Q: The target is a DUF3471 domain-containing protein from Spirosomataceae, possibly a single domain of it, and the binder is a nanobody.

Target: MKALFLSALLMYTSAAVSPVSAHNTPNQASAFITADDKELQQYAGTYTFTENGTFQKLTITVEKGELYGQVDSNESYKLVKQSEPDSYKSTSTYGSVYTFTRDPNTKAVTGFRMKIMDYNLEGKKDKQ

Starting nanobody: EVQLVESGGGLVQAGGSLRLSCVASGITKPLLKMAWYRQPPGNERDWVATISLDIKTYADSVKGRFTVSRDNAKNTLYLQMNSLEPEDTATYYCWDFMRRIWGQGTLVTVSS

Predicted complex (target, then binder):
């Protein structure tokens, strides 16, 4: 059983000067490089931190091909894909790194681990 | 042993200002989520302000007058208190959410 994050990898086209008087088609390489929103949706939802008393909720959303993470009522920050599978780094000044976890059989995302300022925290995806 | 020690309390006239400090000692990781509470004489401990990552939140009674901040280079939490009122008289405590510990408190007395 395998579940891998699949980025939509694209067919390339570039913007070019056209005899059709600058009615160039958009650069298709740019359109195909962006990550597929449907693939990112697997991470979206709310998660509950396992350890009580510090943080309670992580909210993950997808907007215009990007993941966003919000811890409790703090600001929402863009999450940037890292080279490790299921790993994303927050653009916040704390630079927290999330690694989403999966059920080994269904491959569904079931939780996360978060590294922030030498702390290692974790949580479970809320049902539904 | 991790300890939180508040300081900067004292007697001040109404309308005055004080800056409280809460120094953490014995920690091996930075301050992450911290709060100020206060206990008026003969009353329960009330929440004052929280700093969590980049967000600061305040009780309605202190908004616009108090400012919480954190300096992780000094392992210190601050509370800047301006426009003090007699109702602000209390023992002020810091709370560390990660370590679940209180400081010993610093007394603030605001006179008319």
């Amino acid at each position: 059983m395998k579940a891998l994050f699949l980025s939509a990898l694209l067919m390339y086209t570039s913007a070019a000067v056209s005899p059709v008087s600058a009615h160039n088609t958009p650069n298709q390489a740019s359109a195909f490089i962006t990550a597929d929103d449907k693939e990112l949706q697997q991470y979206a939802g709310t998660y509950t931190f396992t350890e009580n008393g510090t943080f309670q909720k992580l909210t993950i959303t997808v907007e215009k091909g990007e993941l966003y993470g919000q811890v409790d009522s703090n600001e929402s920050y863009k999450l940037v894909k890292q080279s490790e599978p299921d790993s994303y780094k927050s653009t916040s000044t704390y630079g927290s790194v999330y690694t989403f976890t999966r059920d080994p059989n269904t491959k569904a995302v079931t939780g996360f681990r978060m590294k922030i300022m030498d702390y290692n925290l974790e949580g479970k995806k809320d049902k539904q | 042993e991790v300890q939180l020690v508040e300081s900067g309390g004292g007697l001040v006239q109404a309308g005055g200002s004080l800056r409280l400090s809460c120094v953490a000692s014995g920690i091996t990781k930075p301050l992450l989520k911290m709060a100020w509470y206060r206990q008026p004489p003969g009353n329960e401990r009330d929440w004052v302000a929280t700093i969590s990552l980049d967000i600061k939140t305040y009780a309605d009674s202190v908004k616009g007058r108090f400012t919480v901040s954190r300096d992780n280079a000094k392992n210190t939490l601050y509370l800047q208190m301006n426009s003090l009122e007699p109702e602000d008289t209390a023992t002020y405590y810091c709370w560390d959410f990660m370590r679940r510990i209180w400081g010993q408190g610093t007394l603030v007395t605001v006179s008319s």

Where do they meet?

A: The target's site combines strand residues such as I116 and Y119 with loop residues such as T54, F55, N74 and Y94. All three of the nanobody's binding loops, the CDRs, reach it. Numbering runs sequentially along each chain, not by an antibody scheme. Every structure and binding effect here is computed by a prediction model, not measured.

Q: What does the binder change L53V do in CDR2?

A: It is expected to make little difference. Valine keeps leucine's contacts with target F55, Y94 and I116 and loses the one with N74, so a shorter hydrophobic side chain seems adequate. The starting design remains the current lead.

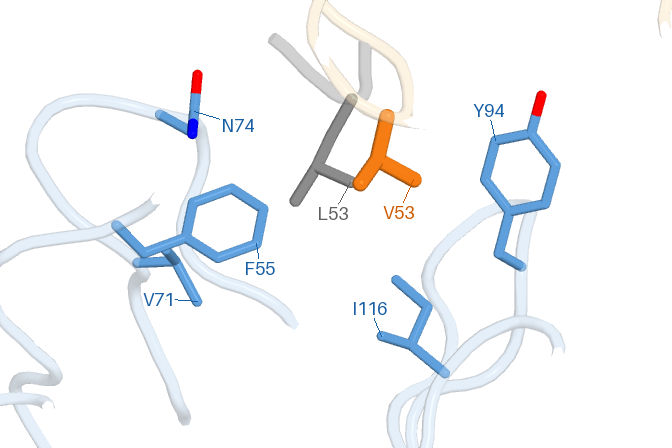
Binder L53V, with the old side chain gray, the new one orange, and target F55, V71, N74, Y94 and I116 blue. In every panel, a dashed line is a polar contact in that particular model; the discussion ignores those that don't recur across predictions.

Q: And L32K, in CDR1?

A: This is expected to hurt badly. Binder L32 rests against target F55, I116 and Y119, whereas the lysine variant cannot be placed reliably. Burying a charge in that hydrophobic patch is probably costly.

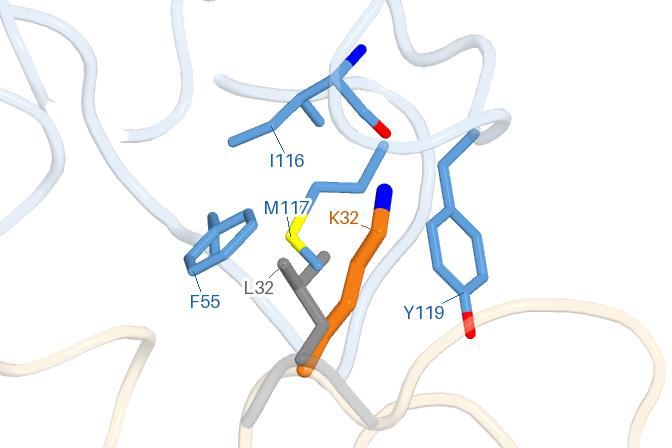
L32K laid onto the earlier design's pose, with target F55, I116, M117 and Y119.

Q: What about F97L, in CDR3?

A: It is expected to hurt. The phenylalanine ring lies against target G53 and T54, while leucine only grazes T54. A flat ring may cover this loop better.

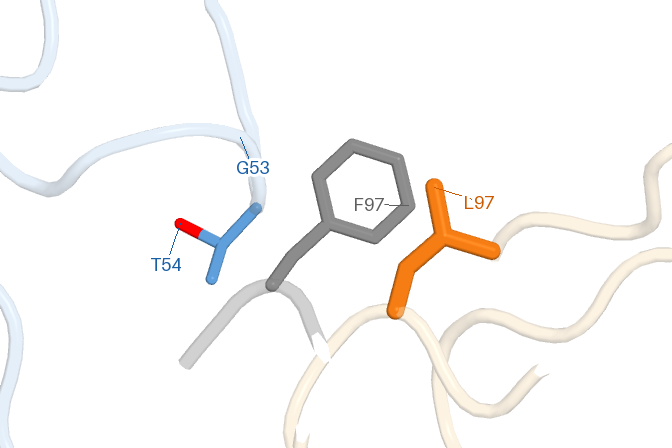
F97L beside target G53 and T54.

Q: How does S52V fare in CDR2?

A: Predicted binding stays about level, so serine stays. Serine only brushes target F55 and N74, and valine settles against F55. However, binder L32 loses target F55 and I116, and binder L53 loses target N74, which may cancel the gain.

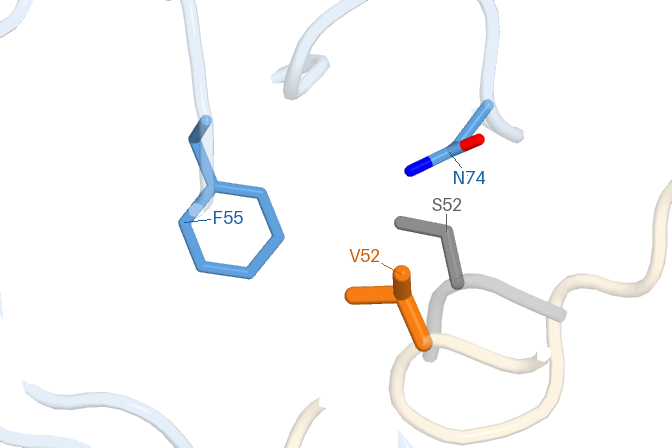
S52V near target F55 and N74.

Q: What happens with L32W?

A: Tryptophan is expected to hurt severely. Leucine's fit against target F55, I116 and Y119 gives way to an uncertain binding arrangement. The double ring is probably too bulky for that space.

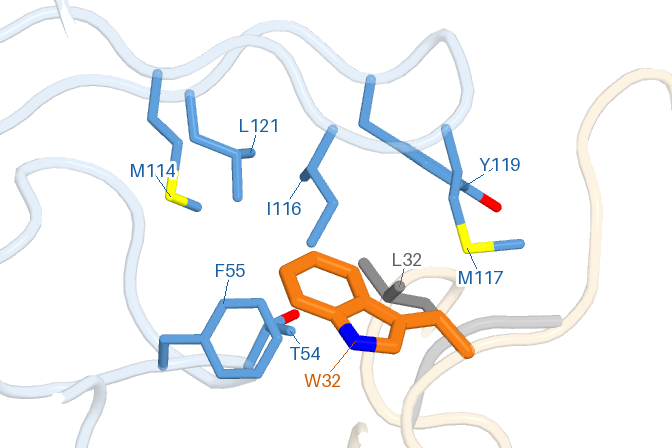
L32W laid onto the earlier design's pose, among target residues including F55, I116 and Y119.

Q: And K29S, in CDR1?

A: This step is expected to neither help nor hurt, and is not kept. Lysine hydrogen-bonds to the backbone of target D118 and leans on D118 and Y119. Serine still bonds to D118 and touches Y119, with some packing rearranged elsewhere, so the positive charge seems dispensable.

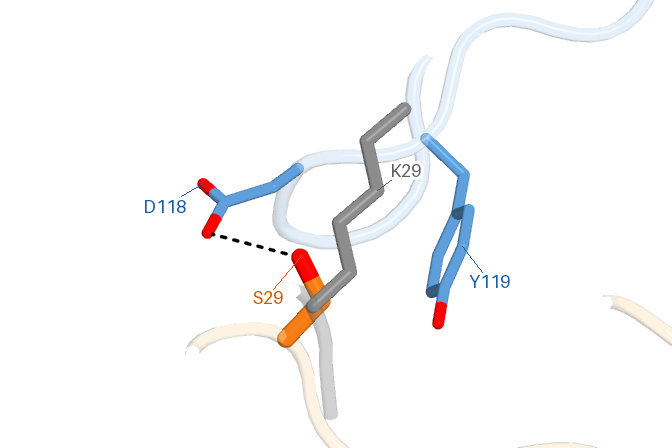
K29S with target D118 and Y119.

Q: What does L32F do?

A: It is expected to hurt. Phenylalanine retains target F55 and I116 but trades Y119 for M117. Both side chains are hydrophobic, which suggests that leucine's shape matters.

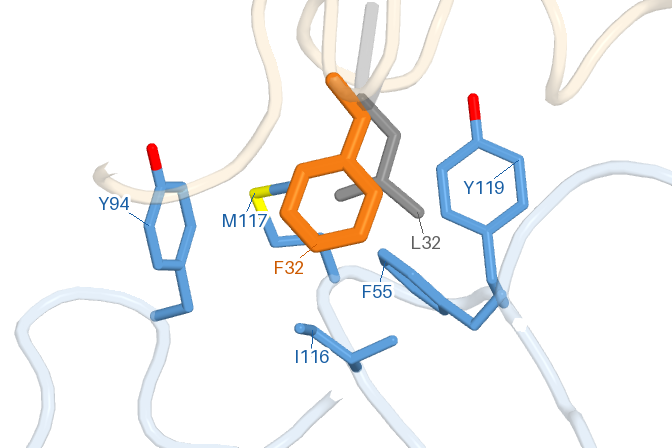
L32F among target F55, Y94, I116, M117 and Y119.

Q: What about I55W, in CDR2?

A: That is expected to help, and it becomes the current lead. Isoleucine touches only target N74. Tryptophan spans S73 and N74, its backbone hydrogen-bonds to N74, and binder S52 gains a bond to N74 too. The broad ring may steady the binder against this polar loop.

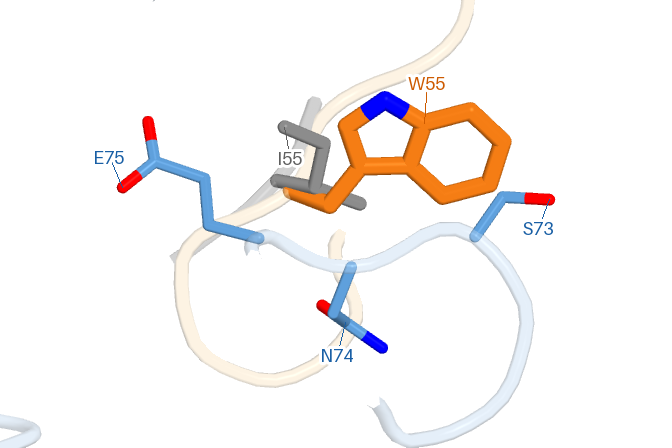
I55W beside target S73, N74 and E75.

Q: How does L31M, in CDR1, compare with that lead?

A: No real shift in binding is predicted, so leucine stays. Either side chain only skims target M117. Around target N74, binder S52 gains a backbone hydrogen bond, while binder W55 loses its own and L53 loses contact.

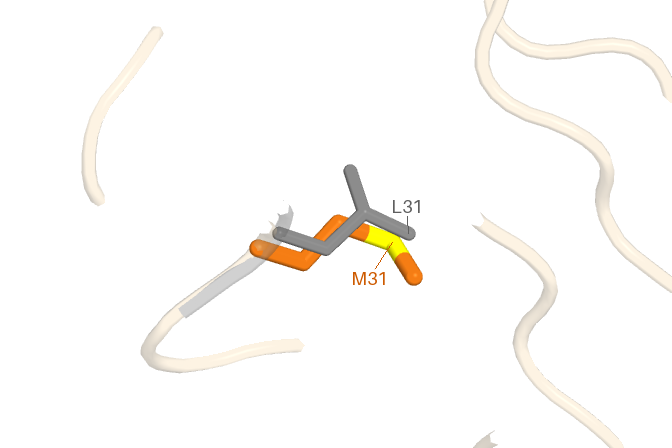
L31M, with no target residue close enough to draw.

Q: And L32H?

A: Histidine is expected to hurt greatly. In the current lead, leucine nestles among target F55, I116, M117 and Y119, but the variant has no dependable placement. A polar ring probably suits these hydrophobic surroundings poorly.

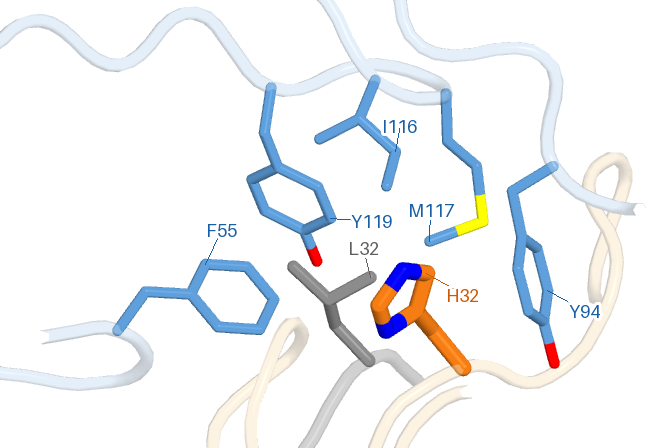
L32H with target F55, Y94, I116, M117 and Y119.

Q: What happens with D54V, in CDR2?

A: It is expected to hurt. Aspartate hydrogen-bonds to target Y77 and Y94, whereas valine can only rest against T93 and Y94. Binder S52 and L53 also lose interactions with target N74, and binder K33 with target F55. Hydrophobic contact apparently cannot replace a partner for the tyrosine hydroxyls.

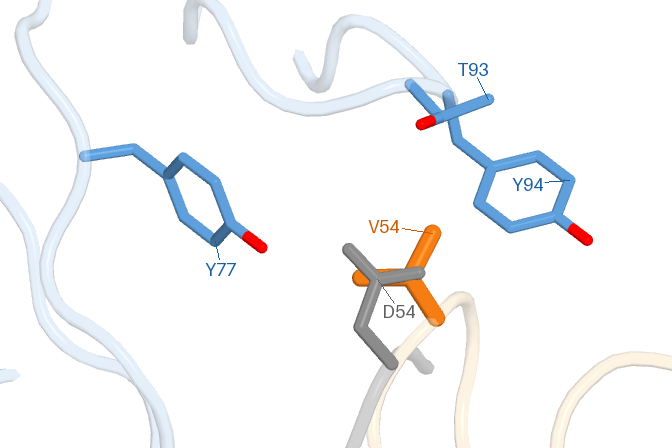
D54V near target Y77, T93 and Y94.

Q: How does L31V fare?

A: This change is expected to hurt. Leucine's faint touch on target M117 disappears. Binder K33 also loses target F55, while binder L53's contact and W55's backbone bond with target N74 go. Valine branches close to the backbone and may reshape CDR1, though its own contacts do not explain the result.

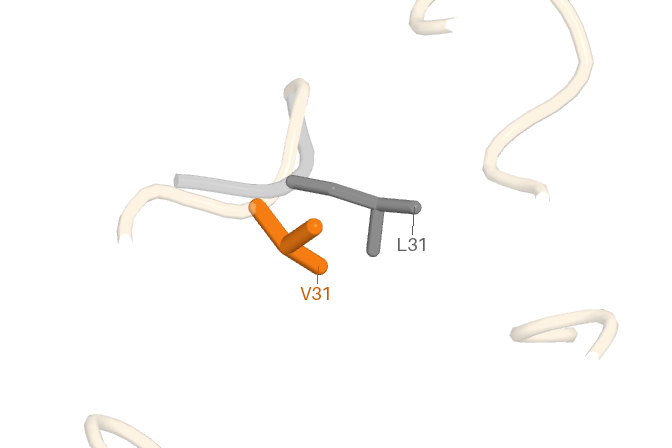
L31V, with no target residue within drawing range.

Q: What does P30G do in CDR1?

A: Glycine is expected to help, and it joins I55W in the current lead. It gives up proline's contact with target M117 but keeps the backbone hydrogen bond to Y119. Binder S52 now bonds to target N74 through its backbone instead of its side chain, and binder D54 adds a backbone bond there. A more flexible CDR1 may let CDR2 settle better.

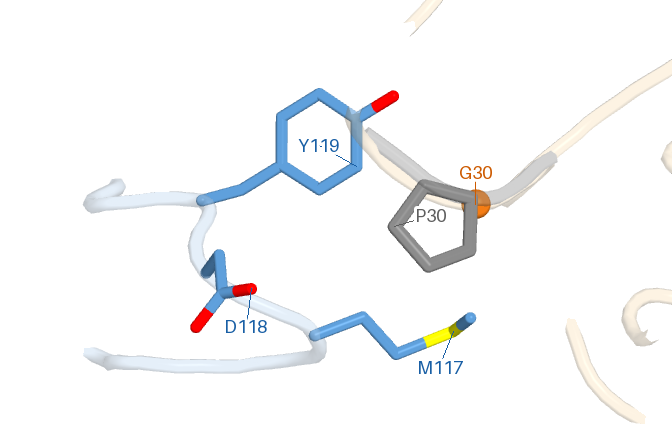
P30G beside target M117, D118 and Y119.

Q: And F97Y?

A: The expected effect is neutral, so the current lead stands. Both rings lie against target G53, and the added hydroxyl finds no evident partner. Alongside F97L, this suggests that the aromatic ring is what counts.

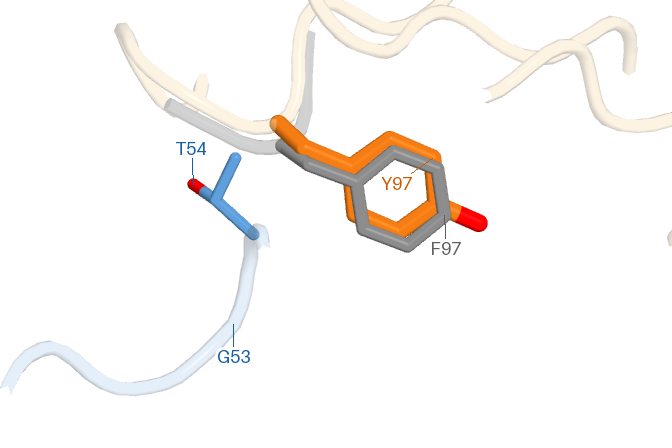
F97Y with target G53 and T54.

Q: What about L53M?

A: This step is expected to hurt. Methionine keeps target F55, V71, Y94 and I116 but loses N74, and binder S52 loses its backbone bond to N74. Valine also loses N74 in the starting design without penalty, so that loss alone is a weak explanation. A branched, less flexible side chain may fit better.

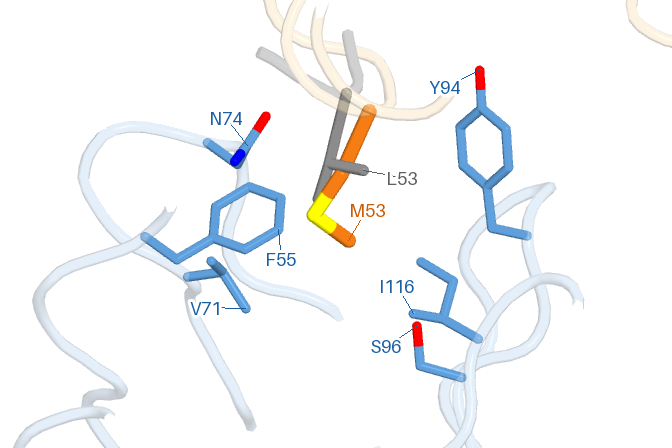
L53M among target residues including F55, V71, N74, Y94 and I116.

Q: How does M98F fare in CDR3?

A: It is expected to help and is carried into the current lead. Phenylalanine keeps methionine's contacts with target T54 and Y119 and also reaches E51. Binder L32 gains contact with target T54, binder R99 leans on target Y119, and binder D54 hydrogen-bonds to target Y94. The rigid ring may fill this space more completely.

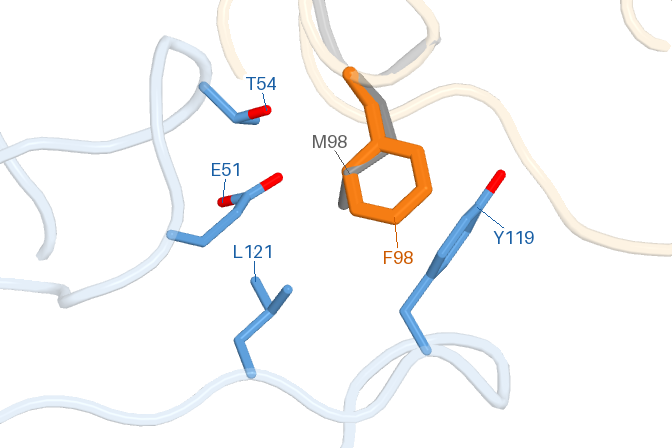
M98F near target E51, T54, Y119 and L121.

Q: And L31P?

A: Proline is expected to hurt. Like leucine, it hardly meets the target, brushing M117 and now Y119. Binder K29 and F98 gain backbone bonds, but binder L53 loses target V71 and N74, and binder D54 loses its backbone bond to N74. Proline's constrained backbone may shift the binder at CDR2's expense.

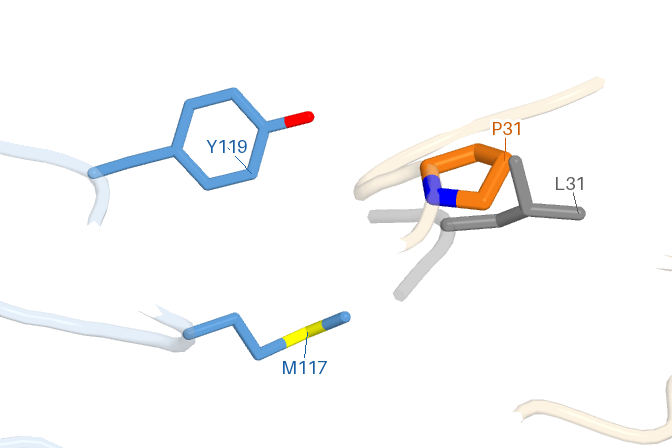
L31P, with the old binder laid onto the new pose, beside target M117 and Y119.

Q: Which design comes out best overall?

A: The one carrying P30G, I55W and M98F. It is predicted to bind far better than the start, with a confidently modelled interface.

Its sequence: EVQLVESGGGLVQAGGSLRLSCVASGITKGLLKMAWYRQPPGNERDWVATISLDWKTYADSVKGRFTVSRDNAKNTLYLQMNSLEPEDTATYYCWDFFRRIWGQGTLVTVSS

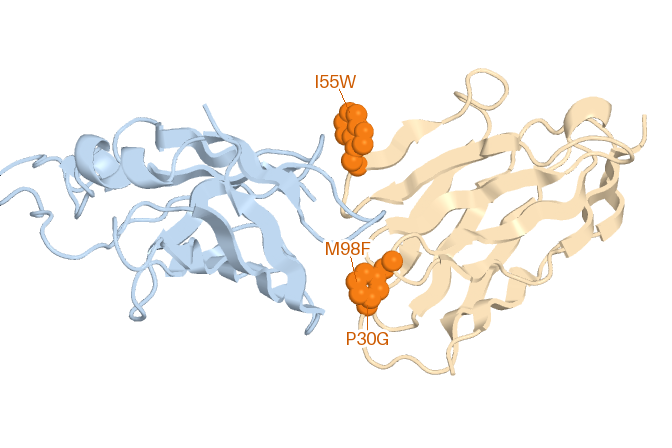
The whole final complex, with the target pale blue, the binder pale orange, and side chains that differ from the start as orange spheres.

Q: What does this target want from a binder?

A: The predictions favor a closely fitted hydrophobic center against target F55 and I116, with leucine at binder position 32 and a branched side chain at 53, either leucine or, in the starting design, valine. Around it they favor binder aromatics: tryptophan at 55 over target S73 and N74, phenylalanine or tyrosine at 97 against target G53, and phenylalanine at 98 reaching target E51, T54 and Y119.

They also favor glycine at binder position 30 and aspartate at 54, which joins the binder's framework R70 in hydrogen-bonding to target Y94. Binder K33, R99 and R100 supply further modelled hydrogen bonds, though no step varies them or R70.

The changes to avoid, by these predictions, are charged, polar or bulky residues at binder position 32, methionine at 53, valine at 54 and leucine at 97. Valine and proline at 31 are disfavored too, which suggests that a residue with almost no target contact can still matter through the shape of its loop.